# Nanobody substitutions against a DUF1330 protein

The target is a DUF1330 domain-containing protein from Sphingomonadaceae.

Target sequence: MAALMIIYMNITDDSWMESYFAEVPKLLAEYGAETIAGSRHIMRIEGAMPEPDRMAVLRFPSIDAIERFMADERYQPWRQERQRGAAAEIFVFDNAVKRGELA

Starting nanobody, numbered sequentially: EVQLVESGGGLVEAGGSLRLSCVASGLTLGNANNAWFRQVPGQEREFVSHISSEDGSTYYADSVKGRFTISRDNAKNAMYLQMNELKPDDTAVYYCAARMLSSRFIPDPEIWSFWGQGTQVTVSS

Computed backbone of the complex, before any changes:
Amino acid sequence: MAALMIIYMNITDDSWMESYFAEVPKLLAEYGAETIAGSRHIMRIEGAMPEPDRMAVLRFPSIDAIERFMADERYQPWRQERQRGAAAEIFVFDNAVKRGELA
Amino acid sequence: EVQLVESGGGLVEAGGSLRLSCVASGLTLGNANNAWFRQVPGQEREFVSHISSEDGSTYYADSVKGRFTISRDNAKNAMYLQMNELKPDDTAVYYCAARMLSSRFIPDPEIWSFWGQGTQVTVSS
Repeated sequence: MAALMIIYMNITDDSWMESYFAEVPKLLAEYGAETIAGSRHIMRIEGAMPEPDRMAVLRFPSIDAIERFMADERYQPWRQERQRGAAAEIFVFDNAVKRGELA
Repeated sequence: EVQLVESGGGLVEAGGSLRLSCVASGLTLGNANNAWFRQVPGQEREFVSHISSEDGSTYYADSVKGRFTISRDNAKNAMYLQMNELKPDDTAVYYCAARMLSSRFIPDPEIWSFWGQGTQVTVSS
């Protein structure tokens, strides 16, 4: 069952970003992840949540793939650097609901 | 590669005790949510106990509360289930499980991604 990862990020220190985005996508690809959307130009329609500096949407082949990626010891140093330099809100859900079942 | 390996199962008389261990490799248990489940043949896996990745808080199924204690030793990358006052109804294969993601559906076995192969606990009357 395909899964989506939705990322909201506010950057407090950008020194980690060049190397992170050079290397972490290679690891993501090993788990079948694809970036399907991303932008640094975020516009609010409604709500009071702080506007993020950027957003991204990734698709994984399953929740299990996300779990394995997050557990991978090779990712942990990168995760720590990101957490030091950014405040992220990251949500995942499976895309298992057929049209009409959300209503 | 993530591996979880249970040990410590066996045959015990009712009222006895056993201590189950789960040792992880390829995953740091202290960074994950950890749980024990059990299964009787022909039935779905049943939640037993959980220790949270966030603050180390513990939760137990009502059927085992007060008799079982979950714990974790981060230095050994191991999780334990101390089972006291065992009853014949506790007979099952016991599985350790882990997940990196949080959820309000912790008792649901379907959300757990990393599993051990199980260890048999048999409680005789």

Nothing here has been assayed, and every structure and effect on binding is a model's prediction.

## 1. Gly26Glu + Ile111His

The nanobody's Gly26, in CDR1, grazes target Ala71 and Glu73, while Ile111, in CDR3, makes no lasting contact. The pair yields a binder predicted to grip more firmly than the starting design, and both substitutions are kept. Neither adds a contact, and the salt bridge from binder Arg99 to target Glu67 disappears, so the interface does not explain the gain.

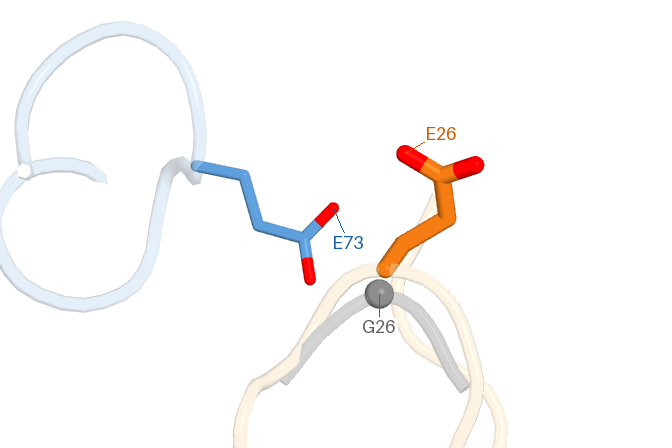
Gly26Glu beside target Glu73, with the old side chain gray, the new one orange and target residues blue. Dashes in these pictures mark polar contacts in a single prediction; a bond that most other predictions lack is treated as absent in the text.

## 2. Leu27Tyr + Ser113Thr

Leu27 rests against target Ala71, and Ser113, in CDR3, against target Glu67. With these substitutions, predicted recognition deteriorates sharply, and no reliable binding mode emerges. Tyrosine may be too bulky beside Ala71, although the threonine could equally be responsible.

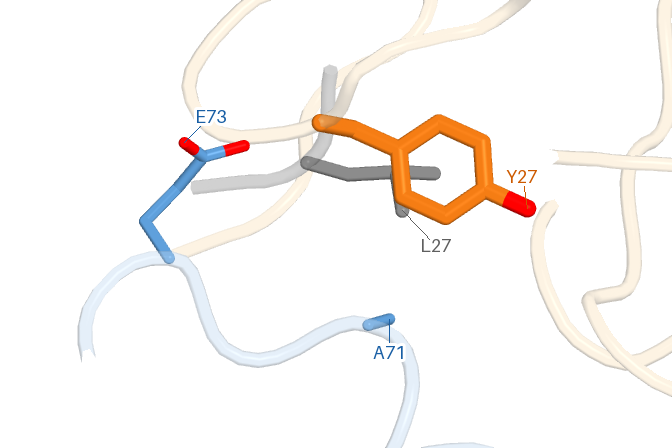
Leu27Tyr with target Ala71 and Glu73.

## 3. Ser113Arg

Ser113 touches only Glu67 on the target. Arginine here leaves predicted affinity about unchanged and is not kept. It extends to target Ile63 but forms no salt bridge with Glu67, which may be why the positive charge buys nothing.

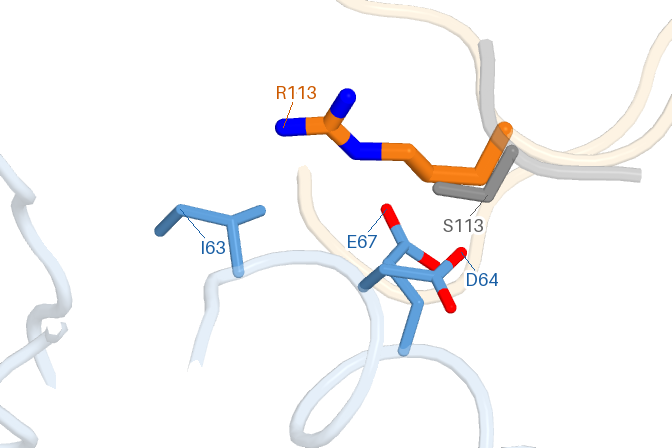
Ser113Arg with target Ile63, Asp64 and Glu67.

## 4. Leu27Met + Ser113Arg

Leu27 and Ser113 lie against target Ala71 and Glu67, respectively. In silico, this mutant is on par with the best design so far, which stays. Met27 only brushes target Ala71 and Glu73, while Arg113 lies along Asp64 and Glu67. Since arginine alone is neutral, methionine seems a tolerable stand-in for leucine.

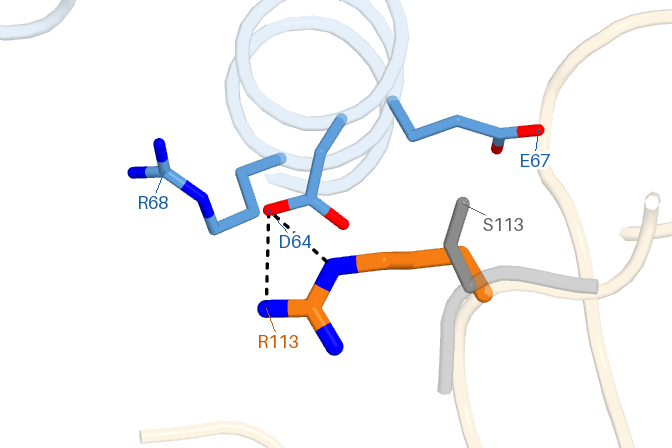
Ser113Arg with target Asp64, Glu67 and Arg68.

## 5. Asn31Tyr + Phe105Asn + Ser113Tyr

Asn31, in CDR1, skims target Gln76; Phe105, in CDR3, has no stable contact; and Ser113 meets target Glu67. Carrying these substitutions, the binder forms a stronger modelled interaction, and all three go forward. Tyr31 packs against target Gln76 and Arg79 and hydrogen-bonds to Gln80, while Tyr113 covers Ile63 as well as Glu67. The rings plausibly bury more helix surface, but this mutant cannot apportion the credit.

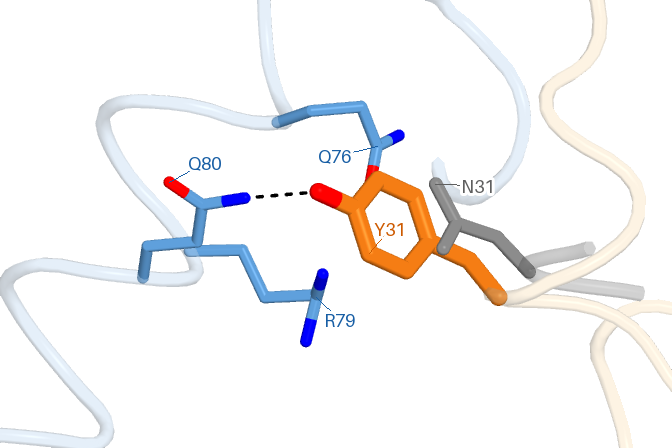
Asn31Tyr with target Gln76, Arg79 and Gln80.

## 6. Arg104Pro

Arg104, in CDR3, has no persistent contact with the target. Proline yields a binder predicted to hold on more firmly, and it is retained. It makes no contact either, and binder Leu101 actually stops packing against target Ile66, Glu67 and Val92. Proline restricts the backbone and may favor a useful loop shape, though the contacts cannot establish that.

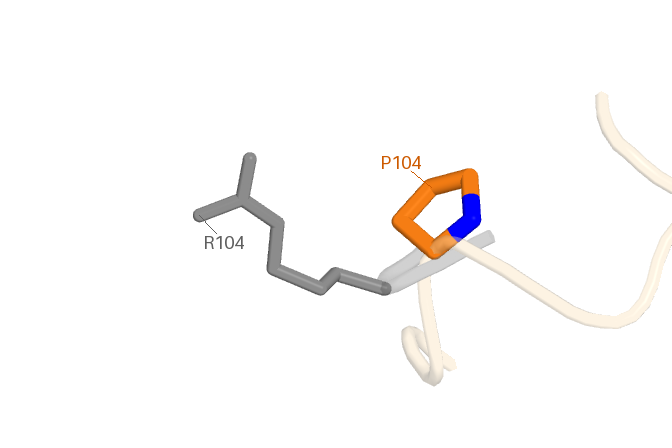
Arg104Pro, with no target residue close enough to draw.

## 7. Tyr31Glu + Leu101Ile

Tyr31 leans on target Gln76 and hydrogen-bonds to Gln80, while Leu101 makes a backbone hydrogen bond to target Glu67. With both replaced, recognition is expected to deteriorate. Ile101 keeps the backbone bond, but Glu31 only skims Gln76, Arg79 and Gln80, and binder Thr28 loses a hydrogen bond to target Glu73. A loosened CDR1 is a plausible cause, though isoleucine may contribute.

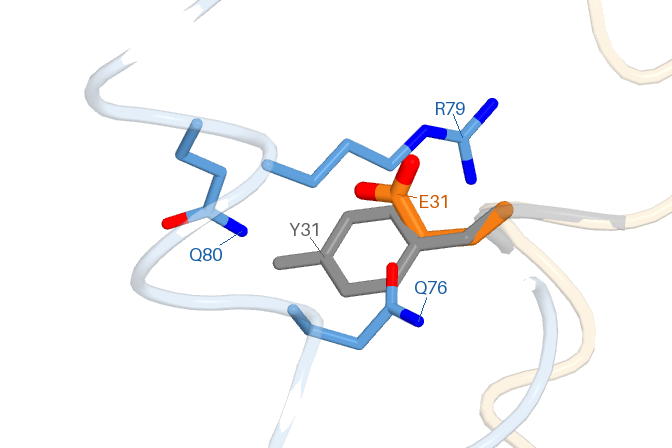
Tyr31Glu with target Gln76, Arg79 and Gln80.

## 8. Glu54Ile

Glu54, in CDR2, does not engage the target steadily. Isoleucine here lowers predicted affinity. It too stays clear of the target, so the contacts offer no explanation.

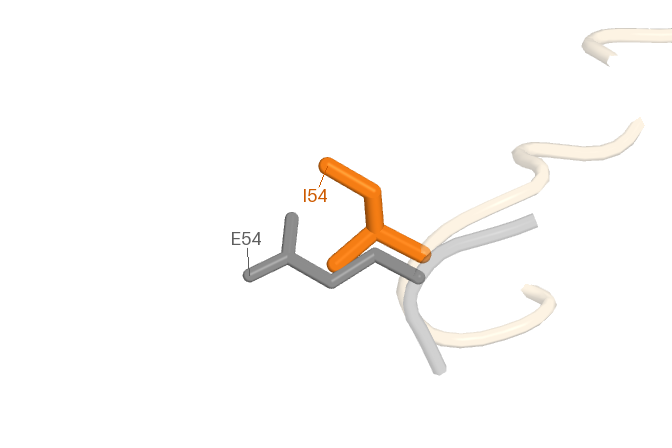
Glu54Ile, with no target residue within drawing range.

## 9. Tyr31Asn

This substitution restores the original residue in place of the tyrosine touching target Gln76 and Gln80. Computed affinity is about level with the best design so far, and tyrosine stays. Asn31 packs against and hydrogen-bonds to Gln76, and makes a backbone hydrogen bond with target Arg79. These polar contacts apparently compensate for the ring, hinting that the fifth mutant's gain owes more to its other substitutions.

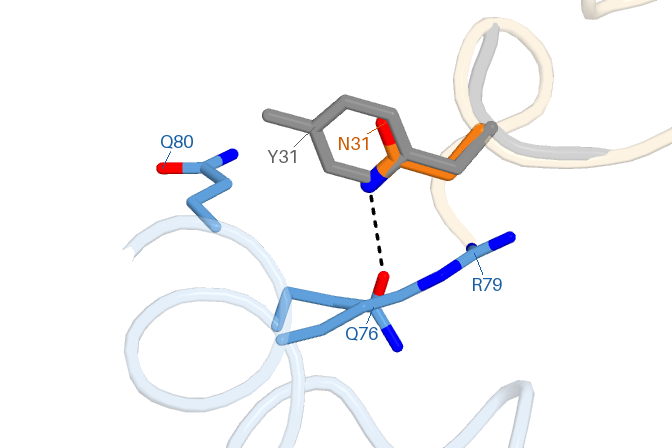
Tyr31Asn with target Gln76, Arg79 and Gln80.

## 10. Ser102Ile

Ser102, in CDR3, makes no regular contact with the target. Carrying isoleucine, the binder forms a stronger predicted interaction and becomes the best design so far. Ile102 gains no steady contact, so any benefit is probably indirect, perhaps through the branched side chain stiffening the loop.

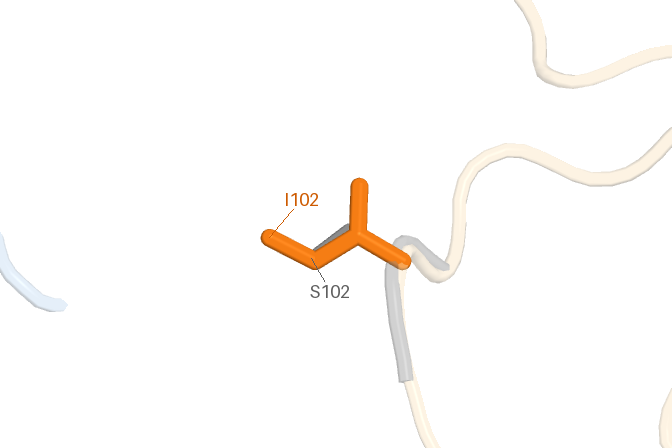
Ser102Ile, with no target residue near enough to show.

## 11. Arg99His

Arg99, in CDR3, now only grazes target Glu67. Histidine yields a binder predicted to grip far less firmly, with no dependable placement on the target. So slight a contact hardly accounts for this. Arginine may support the loop's conformation or offer a general charge attraction that the shorter, mostly neutral histidine cannot.

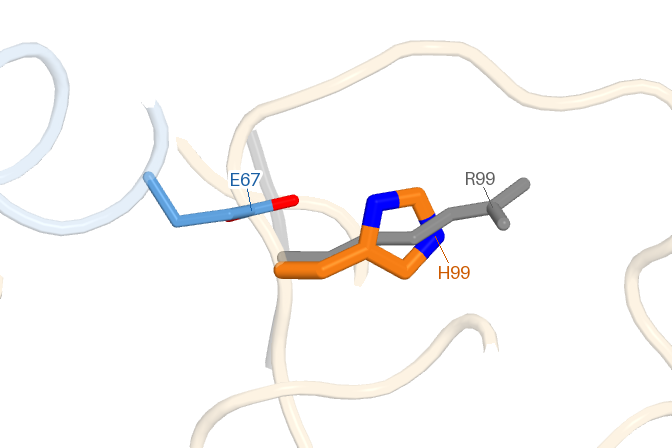
Arg99His with target Glu67.

## 12. Met100Tyr

Met100, in CDR3, nestles against target Glu67, Met70 and Ala71 and makes a backbone hydrogen bond to Glu67. With tyrosine, modelled recognition deteriorates. Yet all those contacts survive, and binder Thr28 adds a backbone hydrogen bond to target Glu73. The contacts leave the decline unexplained, though flexible methionine may fit this patch better than a rigid ring.

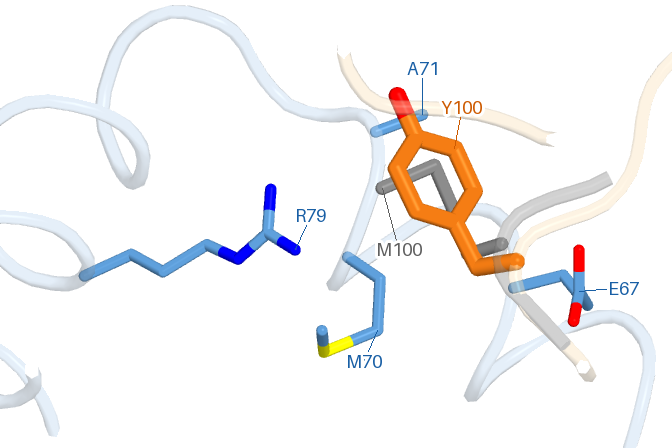
Met100Tyr with target Glu67, Met70, Ala71 and Arg79.

## 13. Glu26Arg + Leu27Ser + Phe114Lys

Glu26 brushes target Ala71 and Glu73. Leu27 packs against Ala71 and makes a backbone hydrogen bond to Glu73, and Phe114, in CDR3, lies across target Glu67, Arg68 and Ala71. Together, the substitutions lower predicted affinity drastically, leaving no trustworthy model of the complex. Stripping hydrophobic cover from Ala71 and putting lysine near Arg68 are both plausible causes, but neither is isolated.

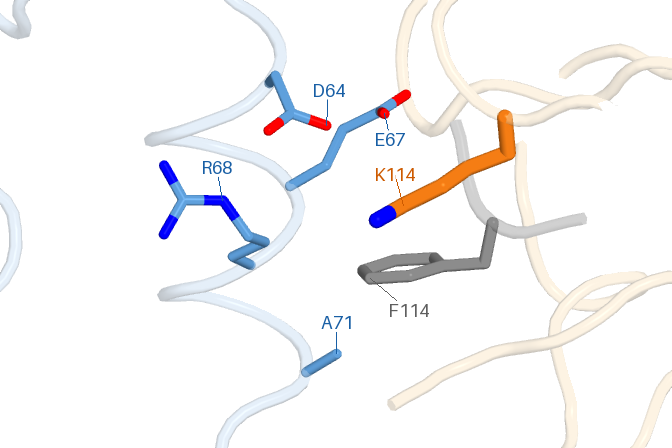
Phe114Lys with target Asp64, Glu67, Arg68 and Ala71.

## 14. Met100Asn + Leu101Gln + Tyr113Phe

Met100 and Leu101 both make backbone hydrogen bonds to target Glu67. Met100 also packs against Glu67, Met70 and Ala71, and Tyr113 against Ile63, Asp64 and Glu67. In silico, this mutant's affinity declines steeply, and its docking is uncertain. Polar amides at 100 and 101 may undermine the loop's hydrophobic packing, although the missing hydroxyl at 113 could also matter.

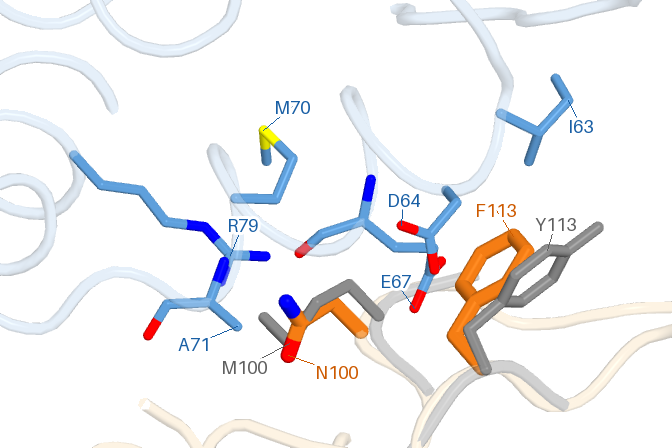
Met100Asn and Tyr113Phe, laid onto the earlier design's pose, with target Ile63, Asp64, Glu67, Met70, Ala71 and Arg79.

## 15. Tyr113Met

Tyr113 spans target Ile63, Asp64 and Glu67. Carrying methionine, the binder forms a weaker predicted interaction. Met113 keeps Asp64 and Glu67 but trades Ile63 for Arg68. Binder Leu101 gains packing against Glu67 while Phe114 loses it, and Leu27 loses its backbone bond to target Glu73. The broad ring seems to seat the binder better than a flexible chain does.

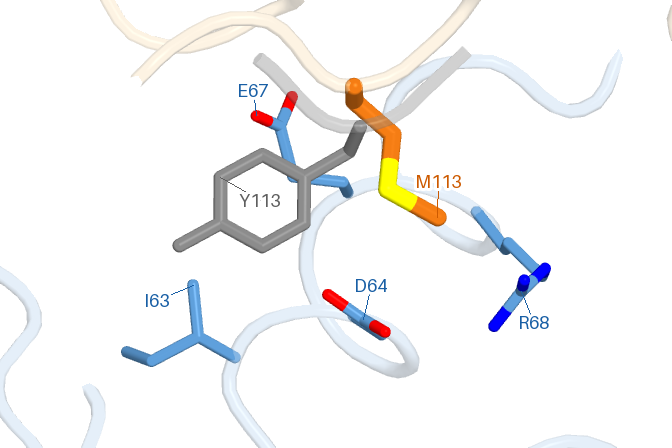
Tyr113Met with target Ile63, Asp64, Glu67 and Arg68.

## 16. Phe114Leu

Phe114 covers target Glu67, Arg68 and Ala71. Leucine yields a binder expected to grip much less firmly. Leu114 reaches only Arg68, binder Met100 stops packing against Glu67, and Thr28 loses its hydrogen bond to target Glu73. New contacts, from Leu101 to Glu67 and between the backbones of Glu26 and Glu73, do not compensate. Hydrophobicity alone appears insufficient without the ring's breadth.

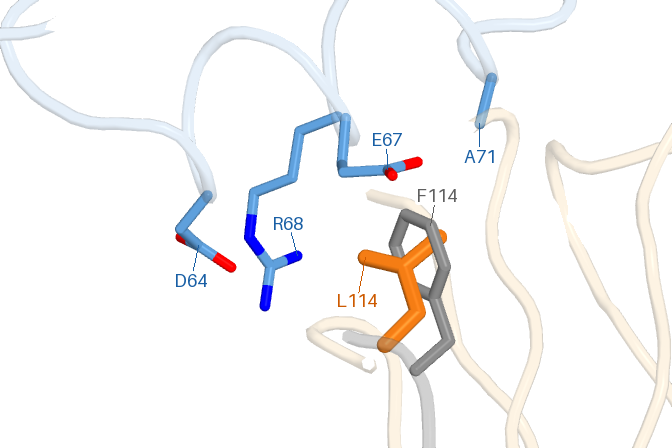
Phe114Leu with target Asp64, Glu67, Arg68 and Ala71.

## 17. Glu26Gly + Leu101Phe

Glu26 lightly touches target Ala71 and Glu73, and Leu101 makes its backbone bond to target Glu67. With these substitutions, predicted recognition deteriorates severely. Gly26 keeps the light contacts, and Phe101 keeps the bond while adding packing against target Ile63, Ile66, Glu67 and Val92. However, binder Leu27 loses its backbone bond to Glu73. The ring may shift the binder, or glycine may slacken CDR1; either way, extra contact need not mean a better fit.

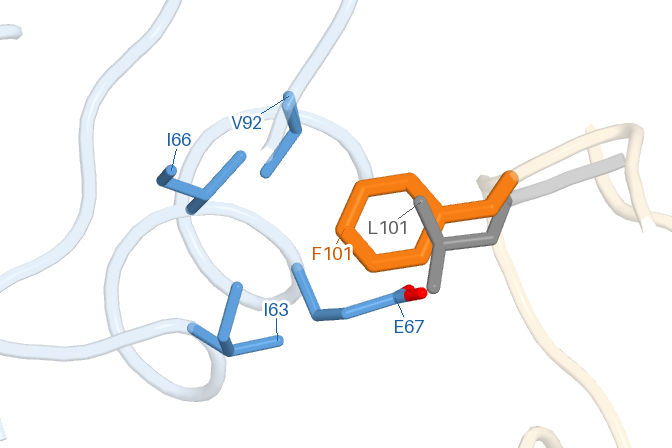
Leu101Phe with target Ile63, Ile66, Glu67 and Val92.

## 18. Leu27Lys

Leu27 packs against target Ala71 and makes a backbone bond to Glu73. Lysine lowers computed affinity. The bond persists, but binder Thr28 takes over the packing against Ala71, Glu26 presses against the like-charged Glu73, and Tyr31 lets go of target Gln76 and Gln80. A charged residue here seems to unseat CDR1.

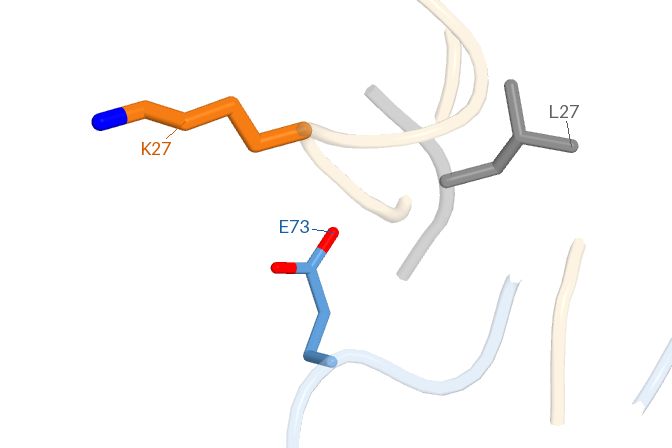
Leu27Lys with target Glu73, the old binder laid onto the new pose.

## 19. Gly30Ser + Pro107Arg + Tyr113Ala

Gly30, in CDR1, and Pro107, in CDR3, have no steady contacts, whereas Tyr113 lies on target Ile63, Asp64 and Glu67. In silico, this mutant's affinity declines relative to the best design so far. Ser30 and Arg107 stay clear of the target, and Ala113 reaches only Glu67. Binder Leu101 gains packing against Glu67 and Val92, while Met100 stops packing against Glu67. Losing the ring is a likely cost, as with Tyr113Met, but the other substitutions could alter the loops.

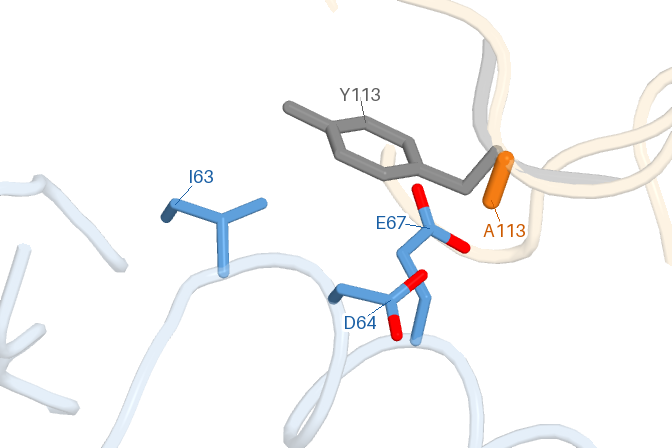
Tyr113Ala with target Ile63, Asp64 and Glu67.

## What this target wants

The best design overall is the tenth mutant, carrying Gly26Glu + Asn31Tyr + Ser102Ile + Arg104Pro + Phe105Asn + Ile111His + Ser113Tyr. It is predicted to bind far better than the starting nanobody, with a confidently modelled interface.

Final sequence: EVQLVESGGGLVEAGGSLRLSCVASELTLGYANNAWFRQVPGQEREFVSHISSEDGSTYYADSVKGRFTISRDNAKNAMYLQMNELKPDDTAVYYCAARMLISPNIPDPEHWYFWGQGTQVTVSS

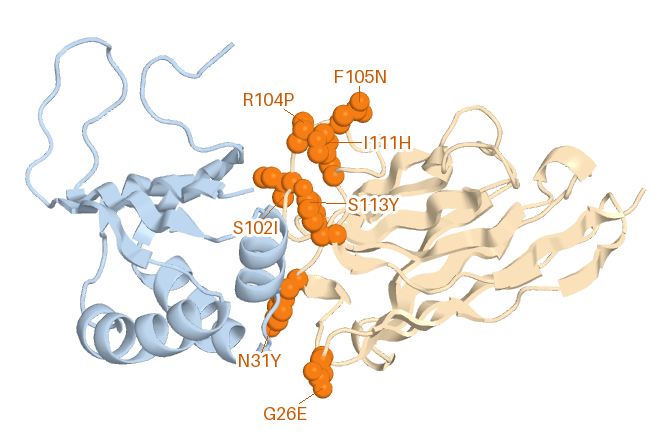
The whole final complex, with the target pale blue, the binder pale orange and side chains that differ from the start as orange spheres.

The predictions favor CDR3 covering the target's helical surface from Ile63 to Ala71. They prefer phenylalanine at binder position 114 across target Glu67, Arg68 and Ala71, tyrosine at 113 toward Ile63, and methionine at 100 against Met70. Backbone hydrogen bonds from binder residues 100 and 101 anchor the loop on Glu67. Leucine is the safest choice at 101, though its replacements were only tried in combinations.

In CDR1, they favor an uncharged, hydrophobic residue such as leucine at 27 against target Ala71, with Leu27 and Thr28 hydrogen-bonding to Glu73. Position 31 accepts tyrosine or asparagine, both neutral hydrogen-bonding partners for the target's Gln76 to Gln80 stretch.

Residues with little or no contact matter too, and the models prefer Glu54, Arg99, Ile102 and Pro104 in the binder. The predictions argue against replacing the rings at 113 and 114 with aliphatic side chains, putting tyrosine at 100 or lysine at 27, and assuming that more contacts mean higher predicted affinity.